The target is an HNH domain-containing protein, shown here as what may be a single domain of it. Its site is a helical face flanked by loops, and the binder is a nanobody (VHH).

Target sequence: MDQEGLLFPKSGTKKKRKKHMKSILSGDQPGICYLCGSRQRIEDHHIFFGTGSRTKSEEYGMKAHLCADCHREGPEAVHRYREADLYLKRTAQRQFEKNHTRQQFREIFGKSYLE

Starting nanobody: QVQLQESGGGLVQPGSSLRLSCAASGFHFAVYDMHWVRQAPGKGPEWVSIIDPRGDTANYATSVKGRFSISRDNPSKTLYLQMNSLRPEDSAVYYCARDKDPGLPPSPSLDAVDYRGQGTQVTVSS

Predicted structure:
Amino acid sequence: MDQEGLLFPKSGTKKKRKKHMKSILSGDQPGICYLCGSRQRIEDHHIFFGTGSRTKSEEYGMKAHLCADCHREGPEAVHRYREADLYLKRTAQRQFEKNHTRQQFREIFGKSYLE
Amino acid sequence: QVQLQESGGGLVQPGSSLRLSCAASGFHFAVYDMHWVRQAPGKGPEWVSIIDPRGDTANYATSVKGRFSISRDNPSKTLYLQMNSLRPEDSAVYYCARDKDPGLPPSPSLDAVDYRGQGTQVTVSS
């Protein structure tokens, strides 16, 4: 619940620590690694960097929850292997394109990973 | 080295069930779509099924839909095919196969496969 404005029952009102922004990745959940299902040492992974579009990246939920092994440390970590990095980027782009065009994706995130 | 090793085939009667397994190694199993493909004697290969990396979505050839179920276990890097209500027409060598493009839309097609295993024989006969 946000810090003030406690009104019950209140539908639709945003309690406000922050707007609840789900990851664009279907099935991504706090506390659970998106890739392996581990519940240990979960970190936030930003799927895309750069552009002038940090705000839009946040708006579209371009993030995933990954355990430290899948994120940085393990032999199949997304920071160490292009396959896992590419999988996340492509998966996020496919979700984005359900409601947007590929050209809009290129404008916001720099290029397409689906060509 | 990409390695795929199928097991679980055998000789069974019509109406029987079998469960095929495929052990994967040498690649990041958890980020690839995976396929089952089969080939009957004297025929070309036939695509059977595909499952997405998380195991959330599966597609099947019409000839097996409703009878076969694809699944995967990413911690153990294993792909499965549960085959129920087997028919003589299901007799074939069954291959586990990797989709070539992590994260692309699933392609229920032989053209999407880059590696397959040695296969396991399934024979459905009276």

Numbering runs sequentially along each chain and follows no antibody scheme. Every structure here is predicted, and every outcome is inferred from those predictions without any measurement.

At the start, the target's helix presents E83, A84 and Y87 to the nanobody's CDR1, and Y87, R90 and R94 to CDR3. CDR2 spans target Y87 and the loop carrying G27 and Y34, while binder H28 and framework K77 meet target E76. Each mutant is made from and compared with the template, meaning the best design so far.

The first mutation is V31I in CDR1, where valine rests against target A84 and Y87. The mutant ranks better and becomes the template. Isoleucine keeps those contacts and also reaches target E83, although binder Y32 loses its hold on E83 and K77 loses its salt bridge to target E76. The extra carbon probably fills the space against the helix more fully.

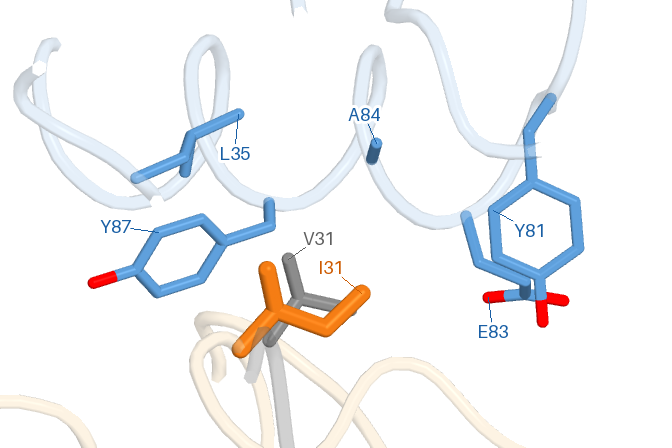
V31I is shown with the old side chain in gray, the new one in orange, and target residues including E83, A84 and Y87 in blue. Here and below, any dashes link polar atoms that lie close in one sampled model; the discussion ignores those that don't recur across predictions.

G103Y replaces a CDR3 glycine whose backbone hydrogen-bonds to target R94. It ranks far worse, and the nanobody can no longer be placed reliably on the target. There are no contacts to interpret, but the loop may need glycine's small size or backbone freedom.

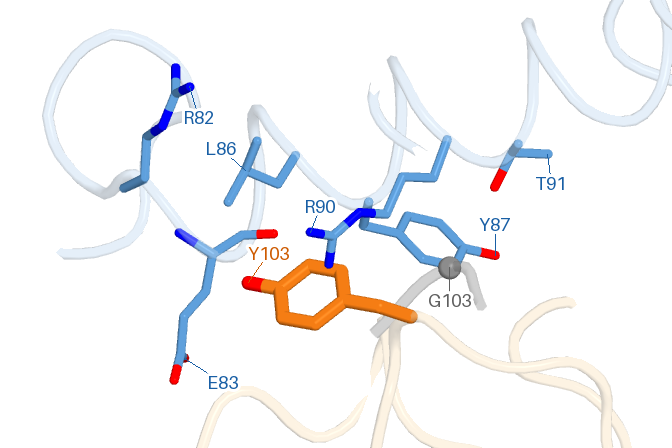
G103Y is shown near target L86, Y87, R90 and T91.

The next mutant pairs I31V with P102V. Binder I31 touches target E83, A84 and Y87, while P102 in CDR3 lies against Y87 and hydrogen-bonds to R90 through its backbone. The ranking barely moves, and the template stays. V31 lets go of target E83, while V102 keeps proline's contacts and adds target L86. A gain at 102 may be offsetting the return to the smaller residue at 31.

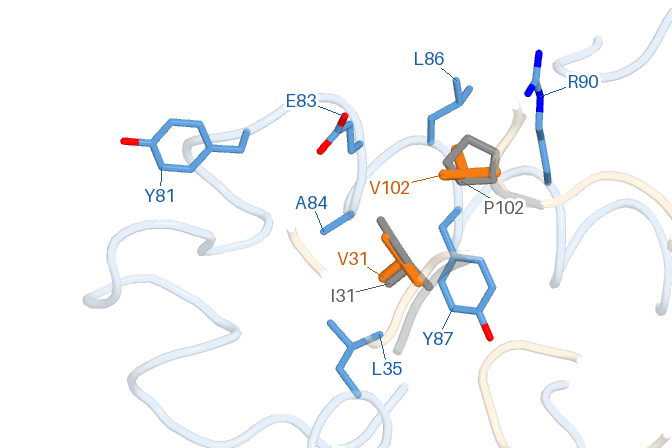
I31V and P102V appear with target E83, A84, L86, Y87 and R90.

G103L puts leucine in place of the glycine that bonds to target R94. This mutant ranks far worse. No trustworthy complex emerges, which suggests that the difficulty extends beyond aromatic rings.

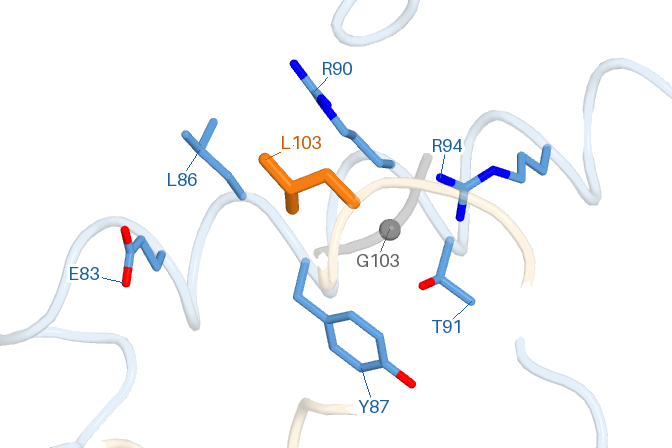
G103L is drawn beside target Y87, R90, T91 and R94.

G103E brings a negative charge to the same glycine position, next to target R94. The result is a far worse ranking, again without a dependable pose. Glutamate could in principle pair with the arginine, so its failure alongside tyrosine and leucine points to a constraint of space or backbone shape.

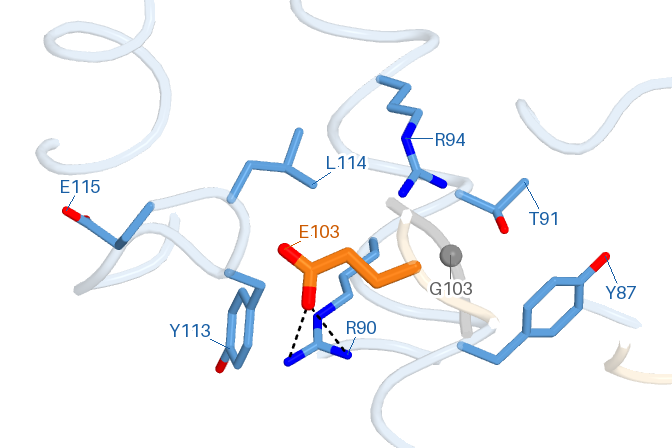
G103E is shown with target R90, R94, L114 and E115.

L104R and D114A come together in CDR3. Binder L104 leans on target R90 and L114, whereas binder D114 has no consistent target contact. The pair ranks better, and both mutations enter the template. R104 still lies against target R90, despite their like charges, and forms a salt bridge with the target's terminal E115. Binder P102 also gains contact with target E83. The salt bridge plausibly outweighs the repulsion, though this mutant cannot separate its effect from that of D114A.

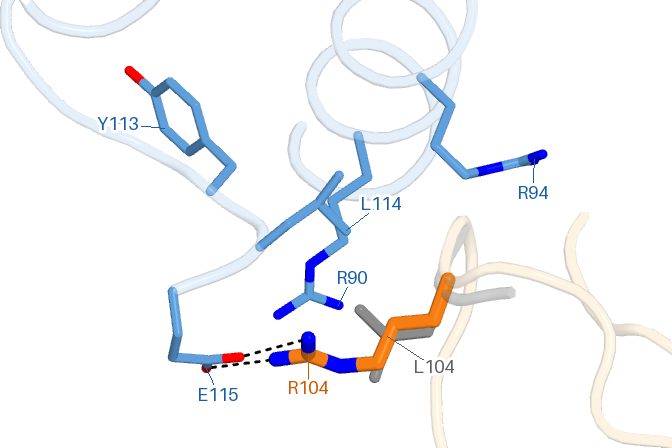
L104R appears among target R90, R94, L114 and E115.

I31V is next combined with R104I, changing the isoleucine on target E83 and Y87 and the arginine paired with target E115. Together they rank far worse. I104 touches only target R90, and binder P102 loses target E83. V31 meets target E83, A84 and Y87, and binder Y32 and K77 regain contact with target E83 and E76, respectively. With CDR1 still engaged, the lost bridge to E115 is the likelier cause, though either mutation could contribute.

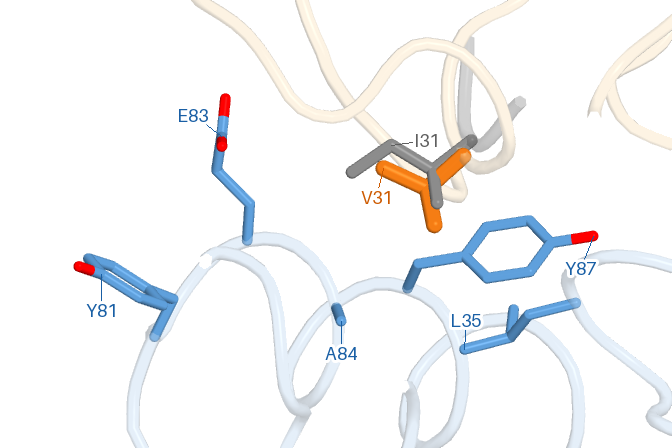
I31V is drawn with target Y81, E83, A84 and Y87.

Y32Q alters a CDR1 tyrosine that only grazes target E83 in the template. It ranks far worse. Glutamine finds no steady partner, and binder P102 loses its contacts with target E83, Y87 and R90. Meanwhile, framework P75 meets target C36 and K77 pairs with target E76. This shift suggests that the tyrosine ring helps hold CDR3 against the helix, even while making little contact itself.

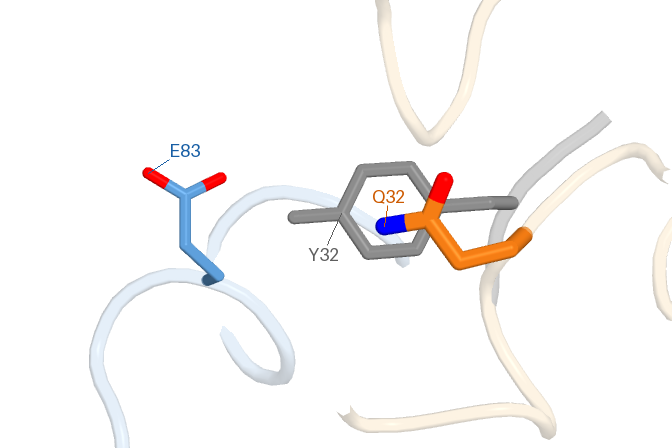
Y32Q is shown beside target E83.

In CDR2, R54I replaces an arginine that lies against target G27 and Y34 and hydrogen-bonds to their backbones. The mutant ranks far worse than the template. Isoleucine retains only the packing against Y34. Its short hydrocarbon side chain cannot donate hydrogen bonds, so an anchor on this loop is probably lost.

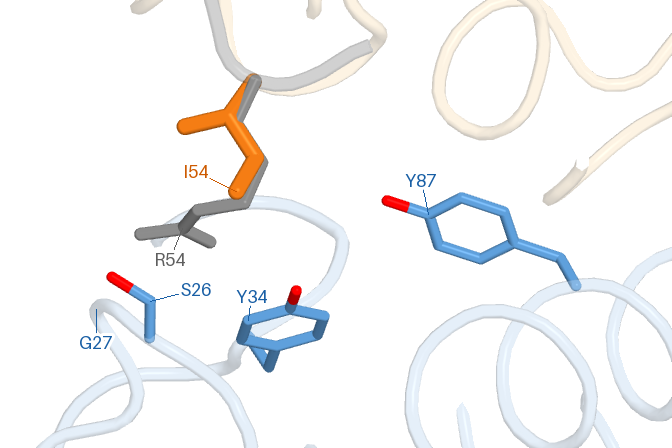
R54I appears with target S26, G27, Y34 and Y87.

F27A removes a CDR1 ring that just brushes target E76. The ranking is essentially unchanged, and the mutation is not kept. Alanine is equally peripheral, while binder I31 gains contact with target Y81 and A84, and binder Y32 hydrogen-bonds to Y81. The ring seems dispensable, but the contacts do not explain why these additions bring no benefit.

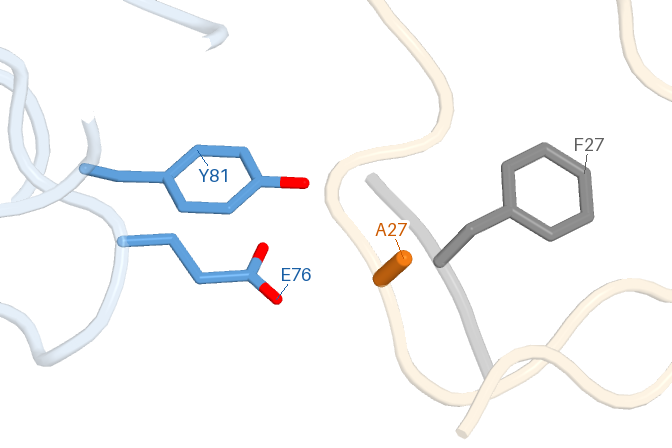
F27A is drawn near target E76 and Y81.

F27Y and R104T change that same ring near target E76 and the arginine bridging to target E115. This combination ranks worse. Y27 remains marginal, and binder I31 picks up target A84, but T104 touches only target R90. Threonine's failure to reach the target's chain end is the likelier explanation, although F27Y is not tested alone.

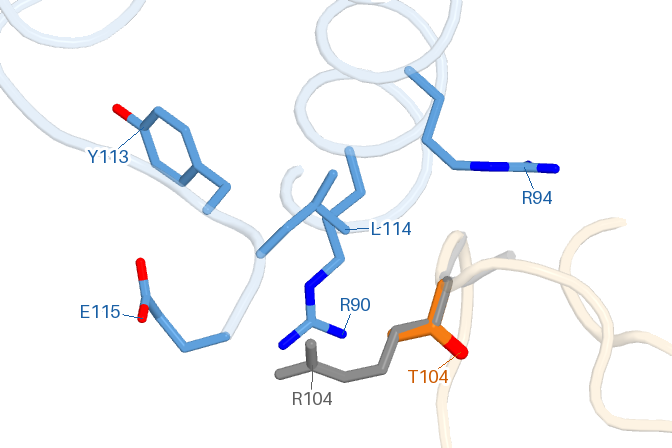
R104T is shown with target R90, L114 and E115.

R54T puts a small polar residue in place of the arginine bonded to the backbone of target G27 and Y34. It ranks far worse. Threonine loses the loop and merely skims target Y87, so a hydrogen-bonding group is apparently of little use without sufficient reach.

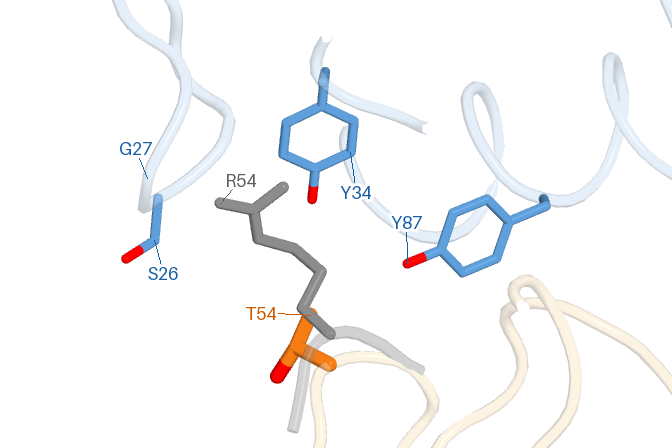
R54T appears beside target G27, Y34 and Y87.

P53T changes a CDR2 proline resting on target Y87, and R104M accompanies it, replacing the arginine at target R90 and E115. This mutant ranks about level with the template, which is retained. T53 keeps the packing and adds a hydrogen bond to Y87. M104 gives up the salt bridge but lies against target R90 and L114. A long, flexible hydrophobic side chain may be a workable substitute, or the new bond at 53 may mask a loss.

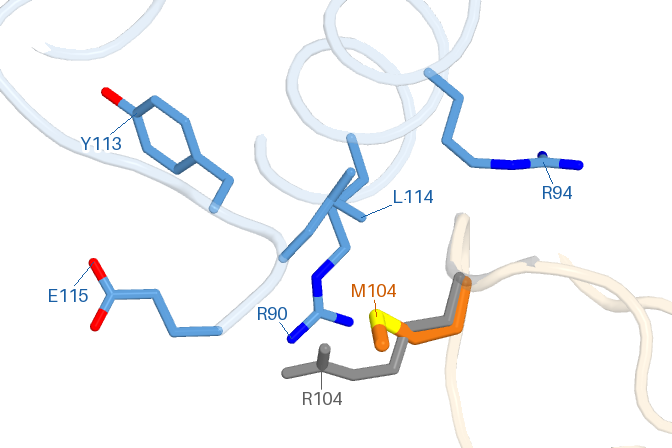
R104M is drawn among target R90, L114 and E115.

R54M exchanges the arginine on target G27 and Y34 for a long, uncharged side chain. The ranking is far worse. Methionine makes only glancing contact with target Y34 and Y87. Taken with isoleucine and threonine, this suggests that the loop needs both length and hydrogen-bond donors, which arginine supplies together.

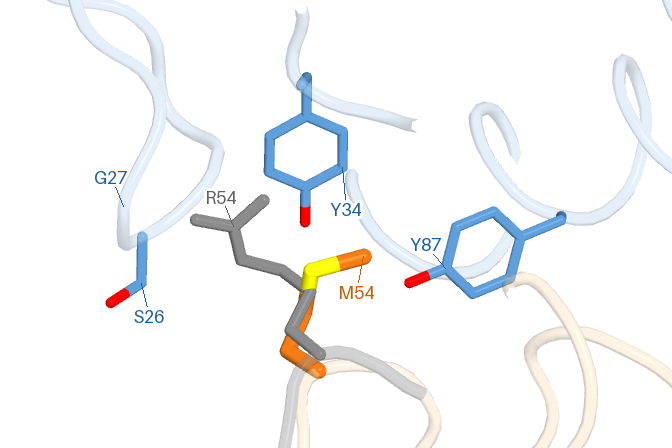
R54M is shown with target S26, G27, Y34 and Y87.

R104I, now on its own, replaces the arginine that touches target R90 and pairs with E115. It ranks far worse, so this mutation needs no help from I31V to do damage. Isoleucine contacts only R90. Like threonine, it is short and branches next to the backbone, which may keep it from the target's terminal residues that leucine, methionine and arginine reach.

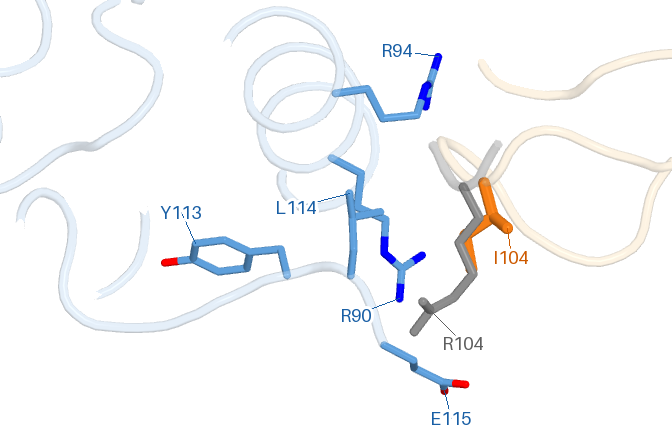
R104I appears near target R90, R94, L114 and E115.

P102V, also on its own, replaces the CDR3 proline that rests on target E83 and Y87 and bonds through its backbone to R90. The mutant ranks better and becomes the template. Valine preserves those interactions and adds target L86. Binder D101 now forms a salt bridge with target R90, binder R104 stops packing against that arginine, and binder I31 regains target A84. Fuller hydrophobic contact and a loop freed from proline's ring probably both help, consistent with P102V having offset I31V earlier.

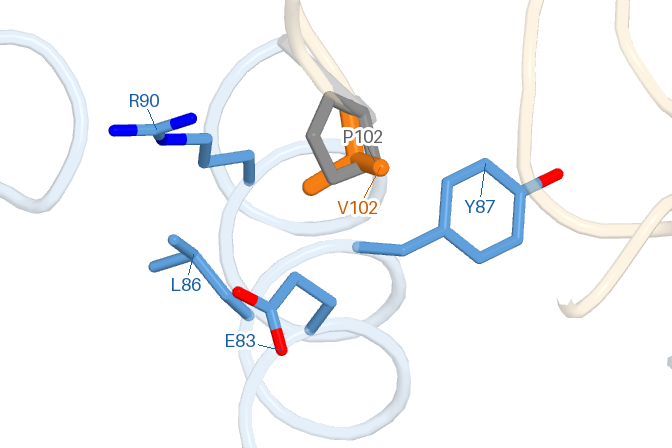
P102V is drawn with target E83, L86, Y87 and R90.

The best design overall carries V31I, P102V, L104R and D114A. It ranks far better than the starting nanobody, and its interface is predicted with confidence.

Final nanobody: QVQLQESGGGLVQPGSSLRLSCAASGFHFAIYDMHWVRQAPGKGPEWVSIIDPRGDTANYATSVKGRFSISRDNPSKTLYLQMNSLRPEDSAVYYCARDKDVGRPPSPSLDAVAYRGQGTQVTVSS

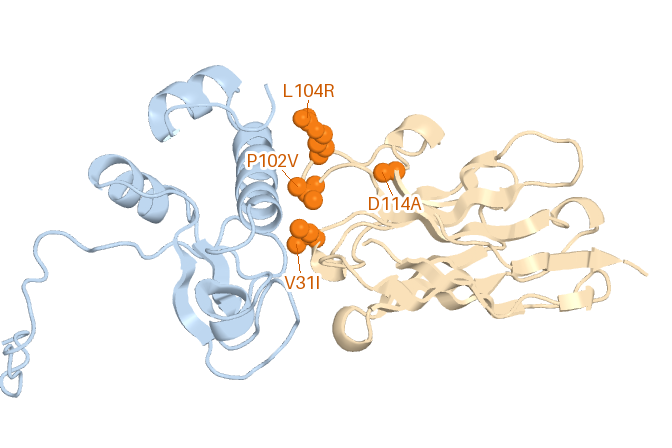
The whole final complex is shown with the target in pale blue, the binder in pale orange, and side chains that differ from the start as orange spheres.

The predictions favor a binder that covers the target's helix with medium-sized hydrophobic side chains and makes polar contacts on either side. Isoleucine at 31 and valine at 102 together cover target E83, A84, L86 and Y87, with binder P53 also on Y87. On one side, arginine at 54 bonds to the backbone of target G27 and Y34. On the other, binder D101 pairs with target R90, and position 104 does best with a long side chain: arginine reaching target E115, or possibly methionine reaching L114, seen only alongside P53T. Binder H28 on target E76 and Y81, and binder P105 on target R94, complete the rim.

The predictions also favor keeping glycine at 103 and tyrosine at 32, both probably for the shape they give CDR3, while position 27 tolerates alanine. The changes to avoid are bulky or acidic residues at 103, glutamine at 32, shorter uncharged replacements for R54, and isoleucine or threonine at 104.